# Side-chain substitutions in a nanobody against an Albimonas receiver domain

The target is a response regulator receiver domain-containing protein from Albimonas.

Target sequence: MTPIPLIALVDDDAPFLRAMESLMRALGWRAEGFSSAEGFLGSTARTEAACIVSDVQMPGMGGMELMRRLAAEGGGAPVILVTARTEARLDEEARAGGALCLLRKPVEPQALIDCVSRALDAA

Starting nanobody, numbered sequentially along the chain: QVQLVETGGGLVQAGGSLRLSCAASGRTISGHLMAWFRQAPGTEREFVALISSSGSPTYADSVKGRFVISRDNDKNMAYLQMNSLKSEDTAIYYCGALLLSGRSDSGFVLDDVYWGQGTQVTVSS

Predicted structure:
């Protein structure tokens, strides 16, 4: 029996962070929210999470840099990026950086669930 | 308030099929995301499948290709067709309804979560 996967959620928008946590938990997964990339990196979730959902633009370290640092450390957990930006080139940048998905805000809950499900399958 | 009642569970041989039904009452579930979870003795509840209000399904890896979730909003029902059943599918299956409302700038808000009482599925070898 495999343990219940942990979904790490990184976003400085507290109401949205709480909504994502609630949705993941309602679907039967463990969830832990972080208001900053730095907070996530300083936690045990950094090595425990089976999937990481991160906002691209946050005060301090952004999601692209977070993803790059995790990749440099040899981290294996898939990264899902979320952004309010509309530039088409971000899709390529996210893919080139190794992101499993890039989701545009406002996030459709089905799209988030689909991406998380794919991440857990790959992990 | 929404009340959910699961039916269709029972004993089935490995390789067999069962169809679970989830009947909702109290109000219409057409706006809800409908889901199935399961729990075997000594384990935590496990996600099985969900279907959006528009009919888009998502499945746990362990059931992909074997289970099919569907809904009938006119009858206020959700269904789980379970094929090629294995002994590890033995569990109590729960139907859930999740109301996701209003978009924030970032996305959604989870307003309500409702669960049924569960129906036992037992797969014998």
């Amino acid at each position: 029996m495999t343990p219940i996967p942990l979904i790490a959620l990184v976003d400085d928008d507290a109401p949205f962070l709480r909504a994502m946590e609630s949705l993941m938990r309602a679907l039967g997964w463990r969830a832990e929210g972080f208001s900053s990339a730095e907070g996530f990196l300083g936690s045990t979730a950094r090595t425990e999470a089976a999937c990481i959902v991160s906002d691209v633009q946050m005060p301090g370290m952004g999601g692209m840099e977070l993803m790059r640092r995790l990749a440099a450390e040899g981290g294996g957990a898939p990264v899902i990026l979320v952004t309010a930006r509309t530039e088409a080139r971000l899709d390529e940048e996210a893919r080139a950086g190794g992101a499993l998905c890039l989701l545009r805000k406002p996030v459709e809950p089905q799209a988030l669930i689909d991406c998380v499900s794919r991440a857990l399958d790959a992990a | 308030q929404v009340q959910l009642v699961e039916t269709g569970g029972g004993l089935v041989q490995a390789g067999g099929s069962l169809r679970l039904s989830c009947a909702a009452s109290g109000r219409t579930i057409s706006g809800h995301l409908m889901a199935w979870f399961r729990q075997a003795p000594g384990t935590e509840r496990e996600f099985v499948a969900l279907i959006s209000s528009s009919g888009s399904p998502t499945y746990a890896d362990s059931v992909k290709g074997r289970f099919v979730i569907s809904r009938d909003n006119d009858k206020n029902m959700a269904y789980l067709q379970m094929n090629s059943l294995k002994s590890e599918d033995t569990a109590i299956y729960y139907c859930g309804a999740l109301l996701l409302s209003g978009r924030s700038d970032s996305g959604f808000v989870l307003d309500d979560v409702y669960w049924g009482q569960g129906t036992q599925v037992t797969v014998s070898s």

All structures and changes in binding described here are predictions, not measurements.

## CDR3 and the hydrophobic patch

The first design changes binder phenylalanine 108 to tyrosine, and predicted binding is greatly reduced. In the parent sequence, the best design so far, this CDR3 ring lies against target Phe16, Ala19, Met20, Leu23, Val107, Pro109 and Leu112. The variant cannot be placed reliably, perhaps because so nonpolar a patch accommodates a hydroxyl poorly.

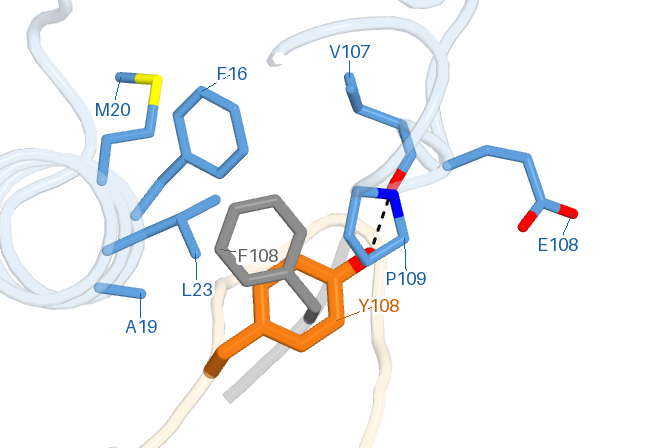
Phenylalanine 108 (gray) to tyrosine (orange), with target residues in blue, including Phe16, Met20 and Leu23. Throughout, dashed lines are the polar contacts of just the one model drawn; only those that persist from model to model count as bonds in the text.

Changing arginine 103 to proline leaves predicted binding essentially unchanged. The binder's arginine only grazes target Pro106 and Glu108, so little is lost when proline makes no lasting contact. Binder Thr58 also slips off target Ile113 without evident cost. Arg103 stays.

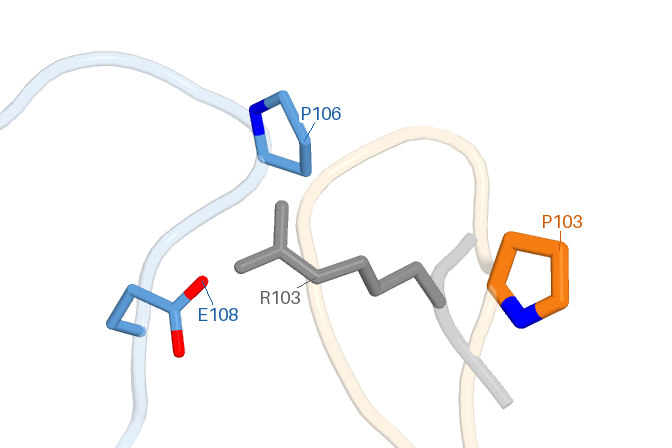
Arginine 103 to proline, beside target Pro106 and Glu108.

Serine 106 to glutamate, also in CDR3, comes out level in the prediction and is not kept. Both residues touch target Phe16 and form a backbone hydrogen bond with Val107. Glutamate gains a salt bridge to target Lys105, which may offset losing serine's hydrogen bond to Asp13 and bringing negative charge near Asp11 and Asp13.

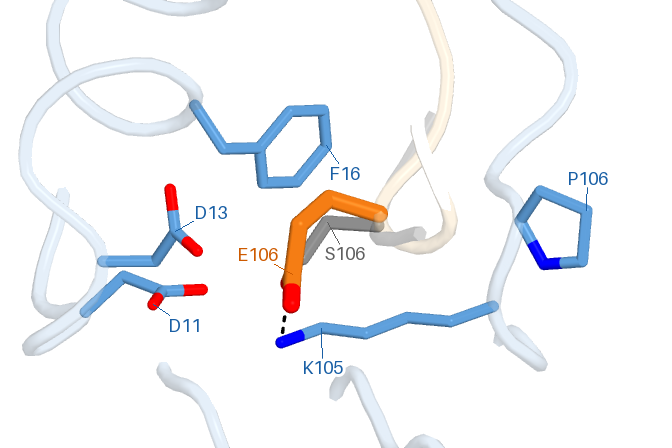
Serine 106 to glutamate, near target Asp11, Asp13, Phe16 and Lys105.

## The CDR loops around target Pro109 and Gln110

In CDR2, proline 57 to threonine is computed to be favorable and enters the parent sequence. Either residue merely brushes target Gln110 and Asp114, and binder Phe47 loses its contact with target Leu27. The contacts do not explain the gain.

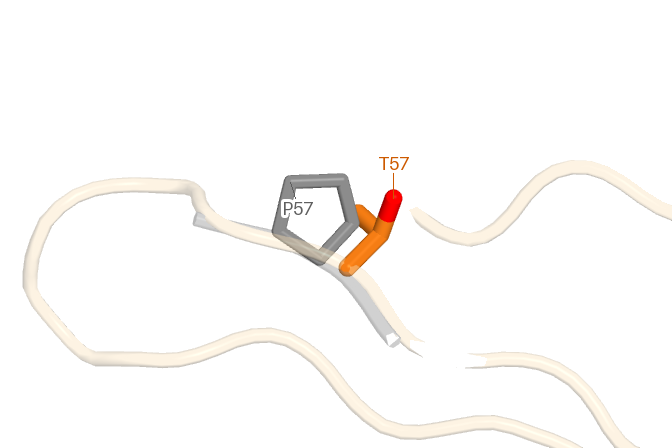
Proline 57 to threonine, with no target residue close enough to draw.

Glycine 102 to proline is computed to be neutral. Neither residue at this CDR3 position holds a contact with the target, and the loop appears to tolerate a stiffer backbone, although binder Phe108 loses touch with target Val107. Glycine is retained.

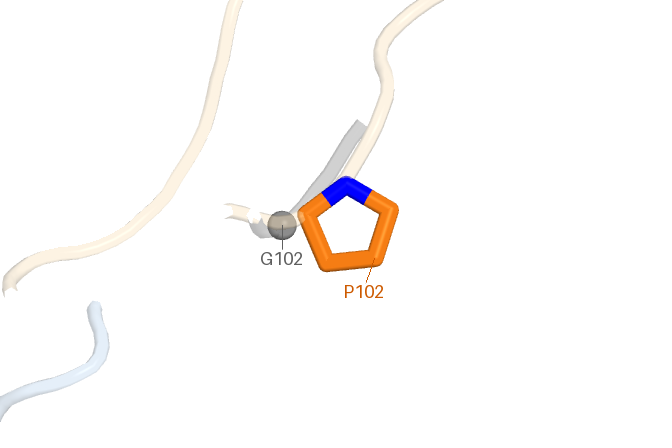
Glycine 102 to proline, with no target residue in drawing range.

Combining leucine 50 to valine with phenylalanine 108 to leucine gives a large predicted loss. In the parent sequence, CDR2's Leu50 rests on target Ile113 while Phe108 covers the hydrophobic patch. Shrinking both leaves no dependable model of the complex, and this design cannot apportion the damage.

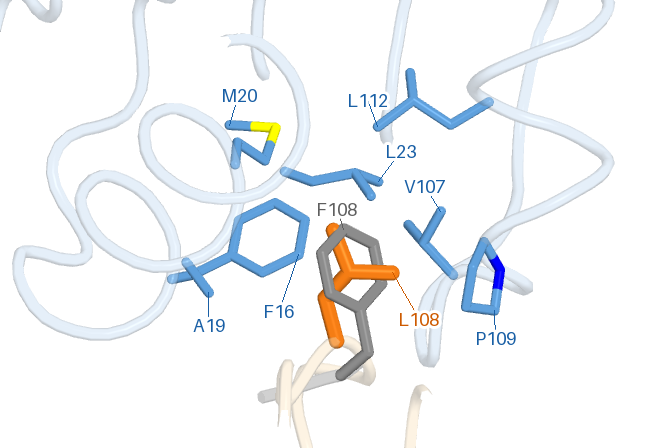
Phenylalanine 108 to leucine, among target residues including Phe16, Leu23 and Leu112.

With leucine 33 to tyrosine in CDR1 and leucine 100 to isoleucine in CDR3, the modelled interface improves, and both are carried forward. Binder Leu33 scarcely reaches target Gln110 and Ile113, whereas the larger tyrosine lies against Pro109 and Gln110; aromatic rings often pack well on proline. Binder Ile100 keeps target Pro109 but gives up Leu23. Elsewhere, binder Phe47 regains target Leu27 and binder Ser52 leaves Gln110.

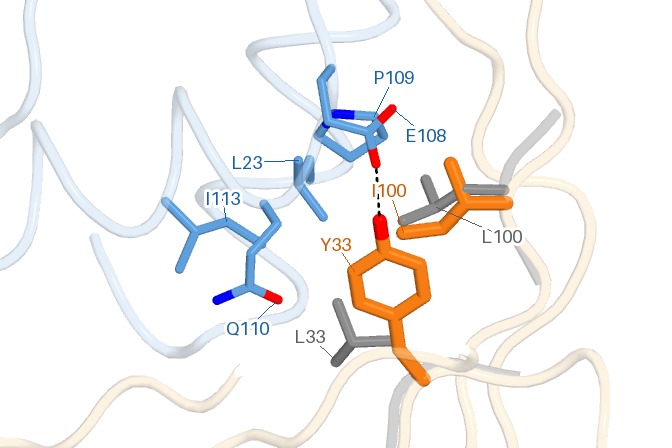
Leucine 33 to tyrosine and leucine 100 to isoleucine, near target Leu23, Pro109, Gln110 and Ile113.

## CDR3 and the surface around target Asp13 and Phe16

Predicted binding is about the same after aspartate 112 to glutamate, which is not adopted. The substitution preserves the charge, and neither binder side chain engages the target consistently.

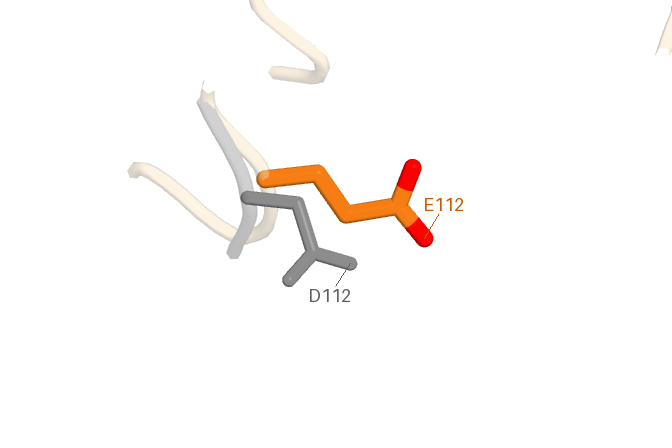
Aspartate 112 to glutamate, with no target residue near enough to show.

The design pairing serine 56 to threonine with serine 106 to threonine comes out behind in the prediction. In CDR2, Thr56 still meets target Gln110. Binder Thr106 keeps target Phe16 and the backbone bond to Val107 but loses the hydrogen bond to Asp13, a plausible cause that the pairing does not isolate.

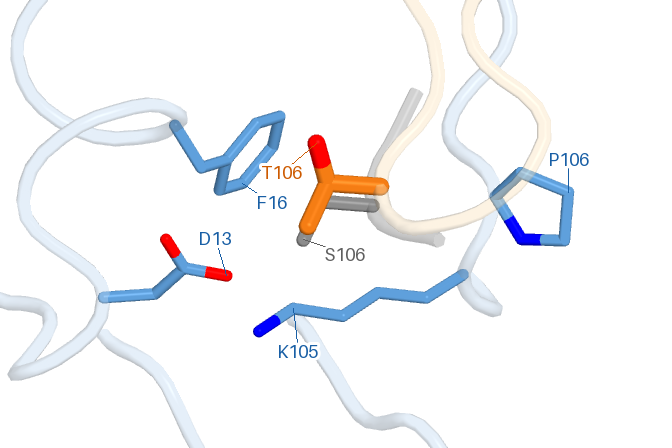
Serine 106 to threonine, beside target Asp13, Phe16, Lys105 and Pro106.

Aspartate 105 to asparagine together with phenylalanine 108 to leucine is computed to be strongly unfavorable. No convincing bound arrangement emerges. Binder Asp105 only skims target Lys105 and Pro106, so suspicion falls mainly on removing the extensively packed ring of Phe108.

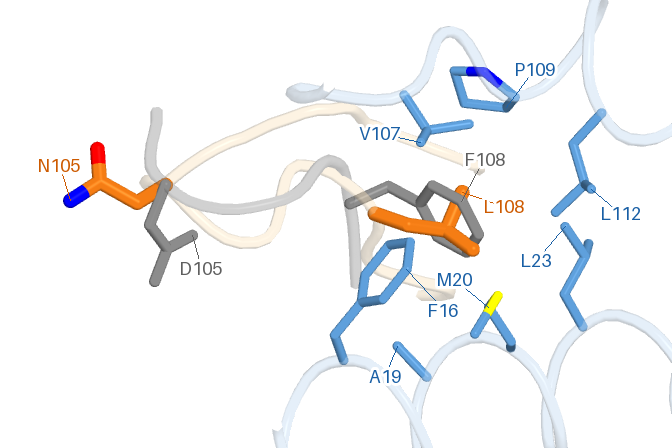
Phenylalanine 108 to leucine and aspartate 105 to asparagine, with target residues including Phe16, Met20 and Val107.

The modelled interface deteriorates when serine 104 to histidine accompanies serine 106 to glycine. Binder His104 loses a marginal contact with target Pro106. Gly106 preserves the backbone bond to target Val107 but, lacking a side chain, gives up Asp13 and Phe16. Binder Tyr33 also leaves target Pro109 as Ser52 returns to target Gln110, so the loss may have several sources.

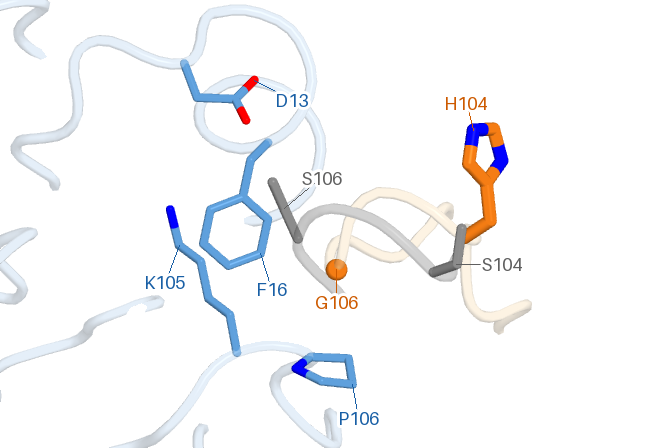
Serine 106 to glycine and serine 104 to histidine, near target Asp13, Phe16, Lys105 and Pro106.

Isoleucine 100 to phenylalanine, made with serine 106 to glycine, reduces predicted binding. Binder Phe100 reaches target Leu23 as well as Pro109, but glycine again forfeits Asp13 and Phe16. Target Asp13 instead forms a salt bridge with binder Arg103 and sits near the like charge of binder Asp105. The recurrence of glycine points to position 106, without clearing Phe100.

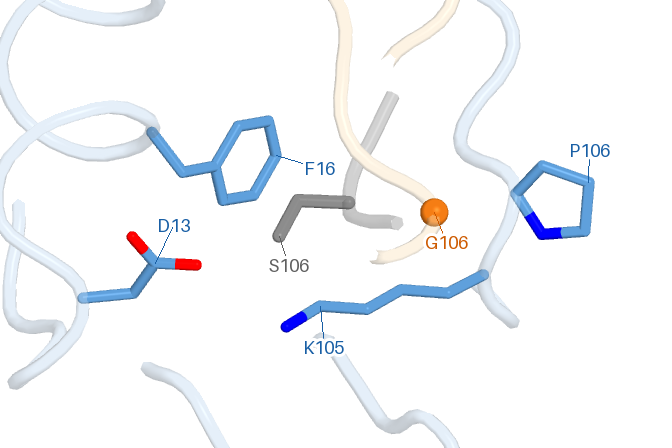
Serine 106 to glycine, beside target Asp13, Phe16, Lys105 and Pro106.

On its own, phenylalanine 108 to leucine comes out far behind in the prediction. The nanobody again has no reliable placement, so this substitution could suffice to explain both earlier designs containing it. Leucine is nonpolar and tyrosine aromatic, yet neither serves, suggesting that the patch needs phenylalanine's particular shape as well as its hydrophobicity.

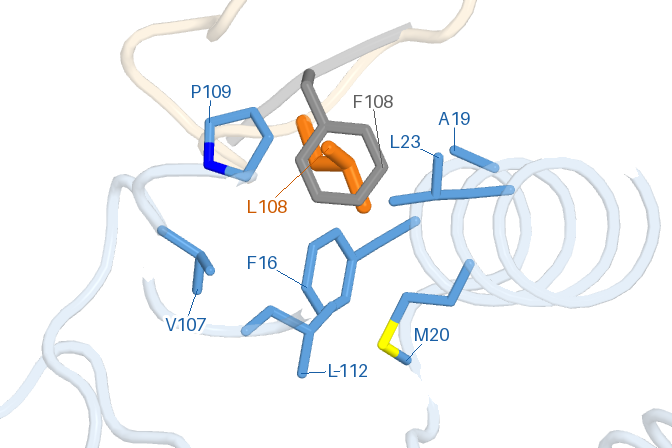
Phenylalanine 108 to leucine, facing target Phe16, Ala19, Met20, Leu23 and their neighbors.

## CDR1 and the start of the Pro109 helix

Reverting tyrosine 33 to leucine produces a predicted loss. Packing against target Pro109 and Gln110 gives way to glancing contact with Gln110 and Ile113. Binder Thr58 also loses target Ile113, and binder Lys64 its salt bridge to target Asp121. Because Ile100 remains, this design shows that tyrosine contributes in its own right.

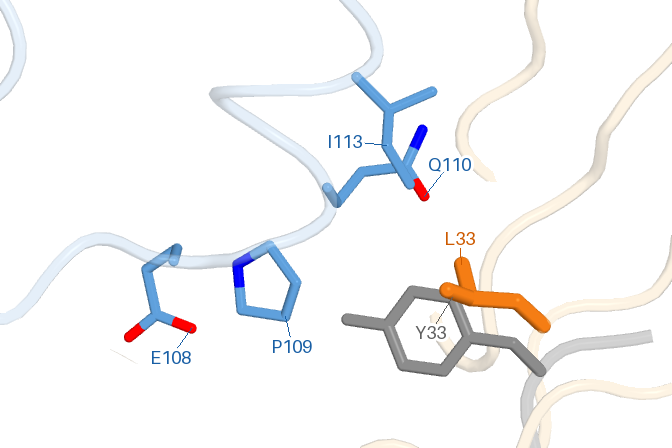
Tyrosine 33 to leucine, beside target Glu108, Pro109, Gln110 and Ile113.

Tyrosine 33 to threonine is computed to be highly unfavorable. There is no trustworthy complex to inspect, but a short, branched side chain probably cannot span the distance to target Pro109 and Gln110. The parent sequence keeps Tyr33.

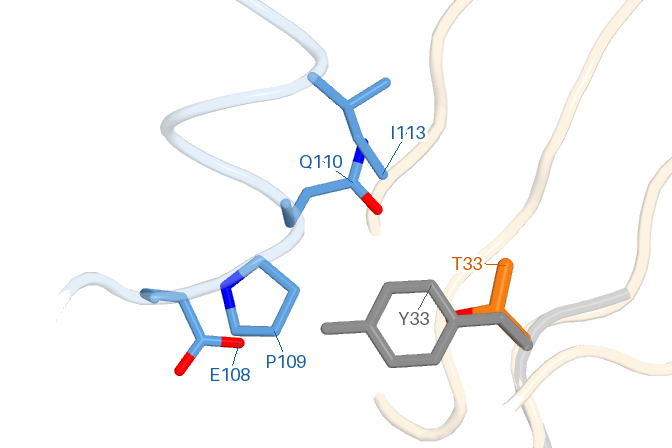
Tyrosine 33 to threonine, laid onto the parent's pose near target Glu108, Pro109, Gln110 and Ile113.

In CDR3, leucine 99 to aspartate with isoleucine 100 to leucine comes out ahead in the prediction and becomes the parent sequence. Neither residue at position 99 has a stable target contact, while the restored Leu100 adds target Leu23 to Pro109. Binder Tyr33 gains packing on target Ile113 and a hydrogen bond to the Gln110 backbone, and framework Thr43 meets target Met1. Neither substitution can be credited alone.

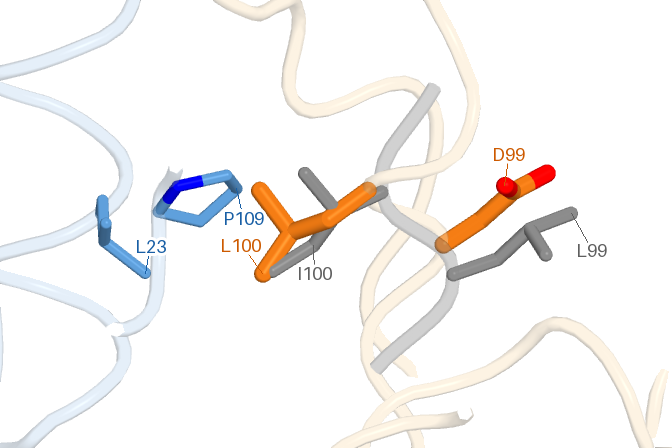
Isoleucine 100 to leucine and leucine 99 to aspartate, with target Leu23 and Pro109.

## CDR2 and CDR3 beside target Gln110 and Val107

Predicted binding is reduced by serine 56 to arginine. The binder's arginine keeps the contact with target Gln110 and adds a salt bridge to Asp114, so the contacts do not account for the result. Immobilizing and desolvating a long, charged side chain may cost more than the bridge returns.

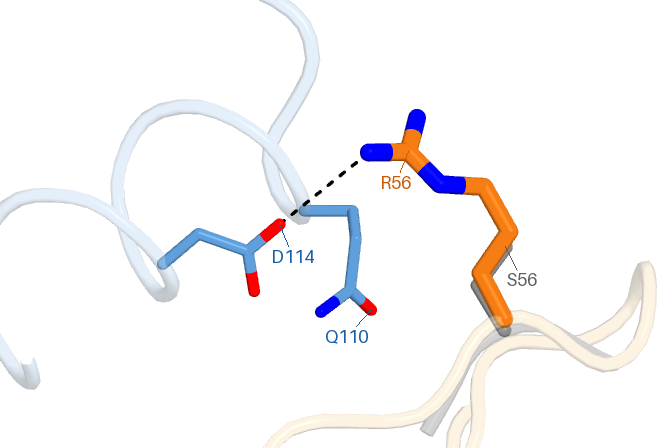
Serine 56 to arginine, beside target Gln110 and Asp114.

Serine 52 to aspartate with glycine 107 to threonine brings a large predicted loss, and no credible binding geometry is found. In the parent sequence, Ser52 lightly touches target Gln110, and Gly107 skirts target Phe16, Pro106 and Val107. Threonine might distort the loop between binder Ser106 and Phe108, or the new charge might be poorly tolerated; the effects cannot be separated.

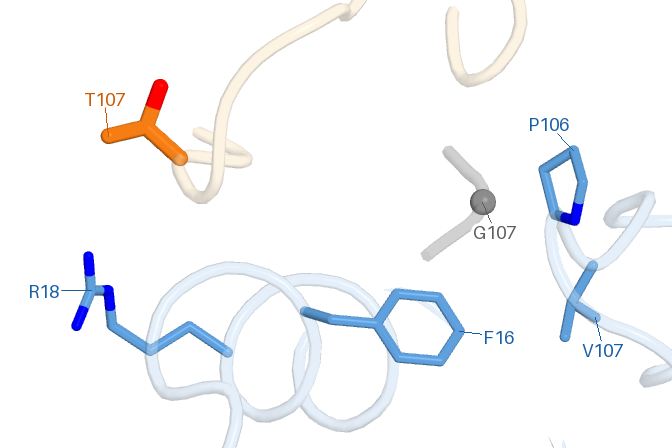
Glycine 107 to threonine, laid onto the parent's pose near target Phe16, Arg18, Pro106 and Val107.

## The interface as a whole

The best design carries leucine 33 to tyrosine, proline 57 to threonine and leucine 99 to aspartate, with position 100 back at its original leucine. It comes out far ahead of the starting nanobody in the prediction, and its interface is modelled with confidence.

Final sequence: QVQLVETGGGLVQAGGSLRLSCAASGRTISGHYMAWFRQAPGTEREFVALISSSGSTTYADSVKGRFVISRDNDKNMAYLQMNSLKSEDTAIYYCGALDLSGRSDSGFVLDDVYWGQGTQVTVSS

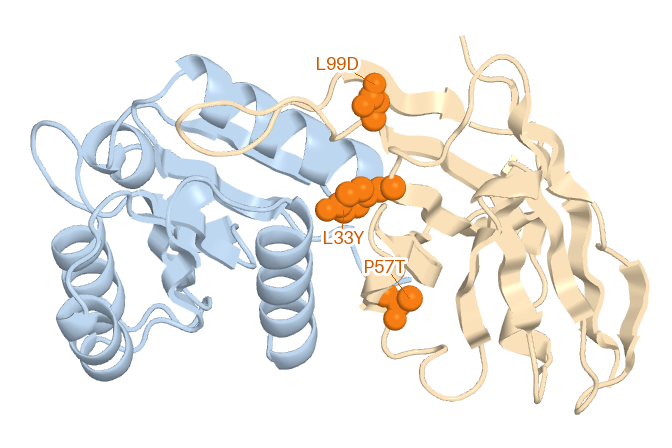
The final complex, with the target pale blue, the binder pale orange and side chains that differ from the start as orange spheres.

The predictions favor a binder anchored by Phe108 in the target's hydrophobic patch, with Tyr33 lying along target Pro109, Gln110 and Ile113. At position 106 they appear to favor a polar side chain that engages target Asp13 or Lys105, as serine and glutamate do, alongside the backbone bond to Val107. They also favor Thr57, for unclear reasons, and the pairing of Asp99 with a nonpolar Leu100 that reaches target Leu23 and Pro109.

They disfavor tyrosine or leucine at binder position 108, leucine or especially threonine at 33, and arginine at 56 despite its salt bridge. On evidence from paired substitutions only, they also argue against glycine or threonine at 106, and against Asp52 combined with Thr107.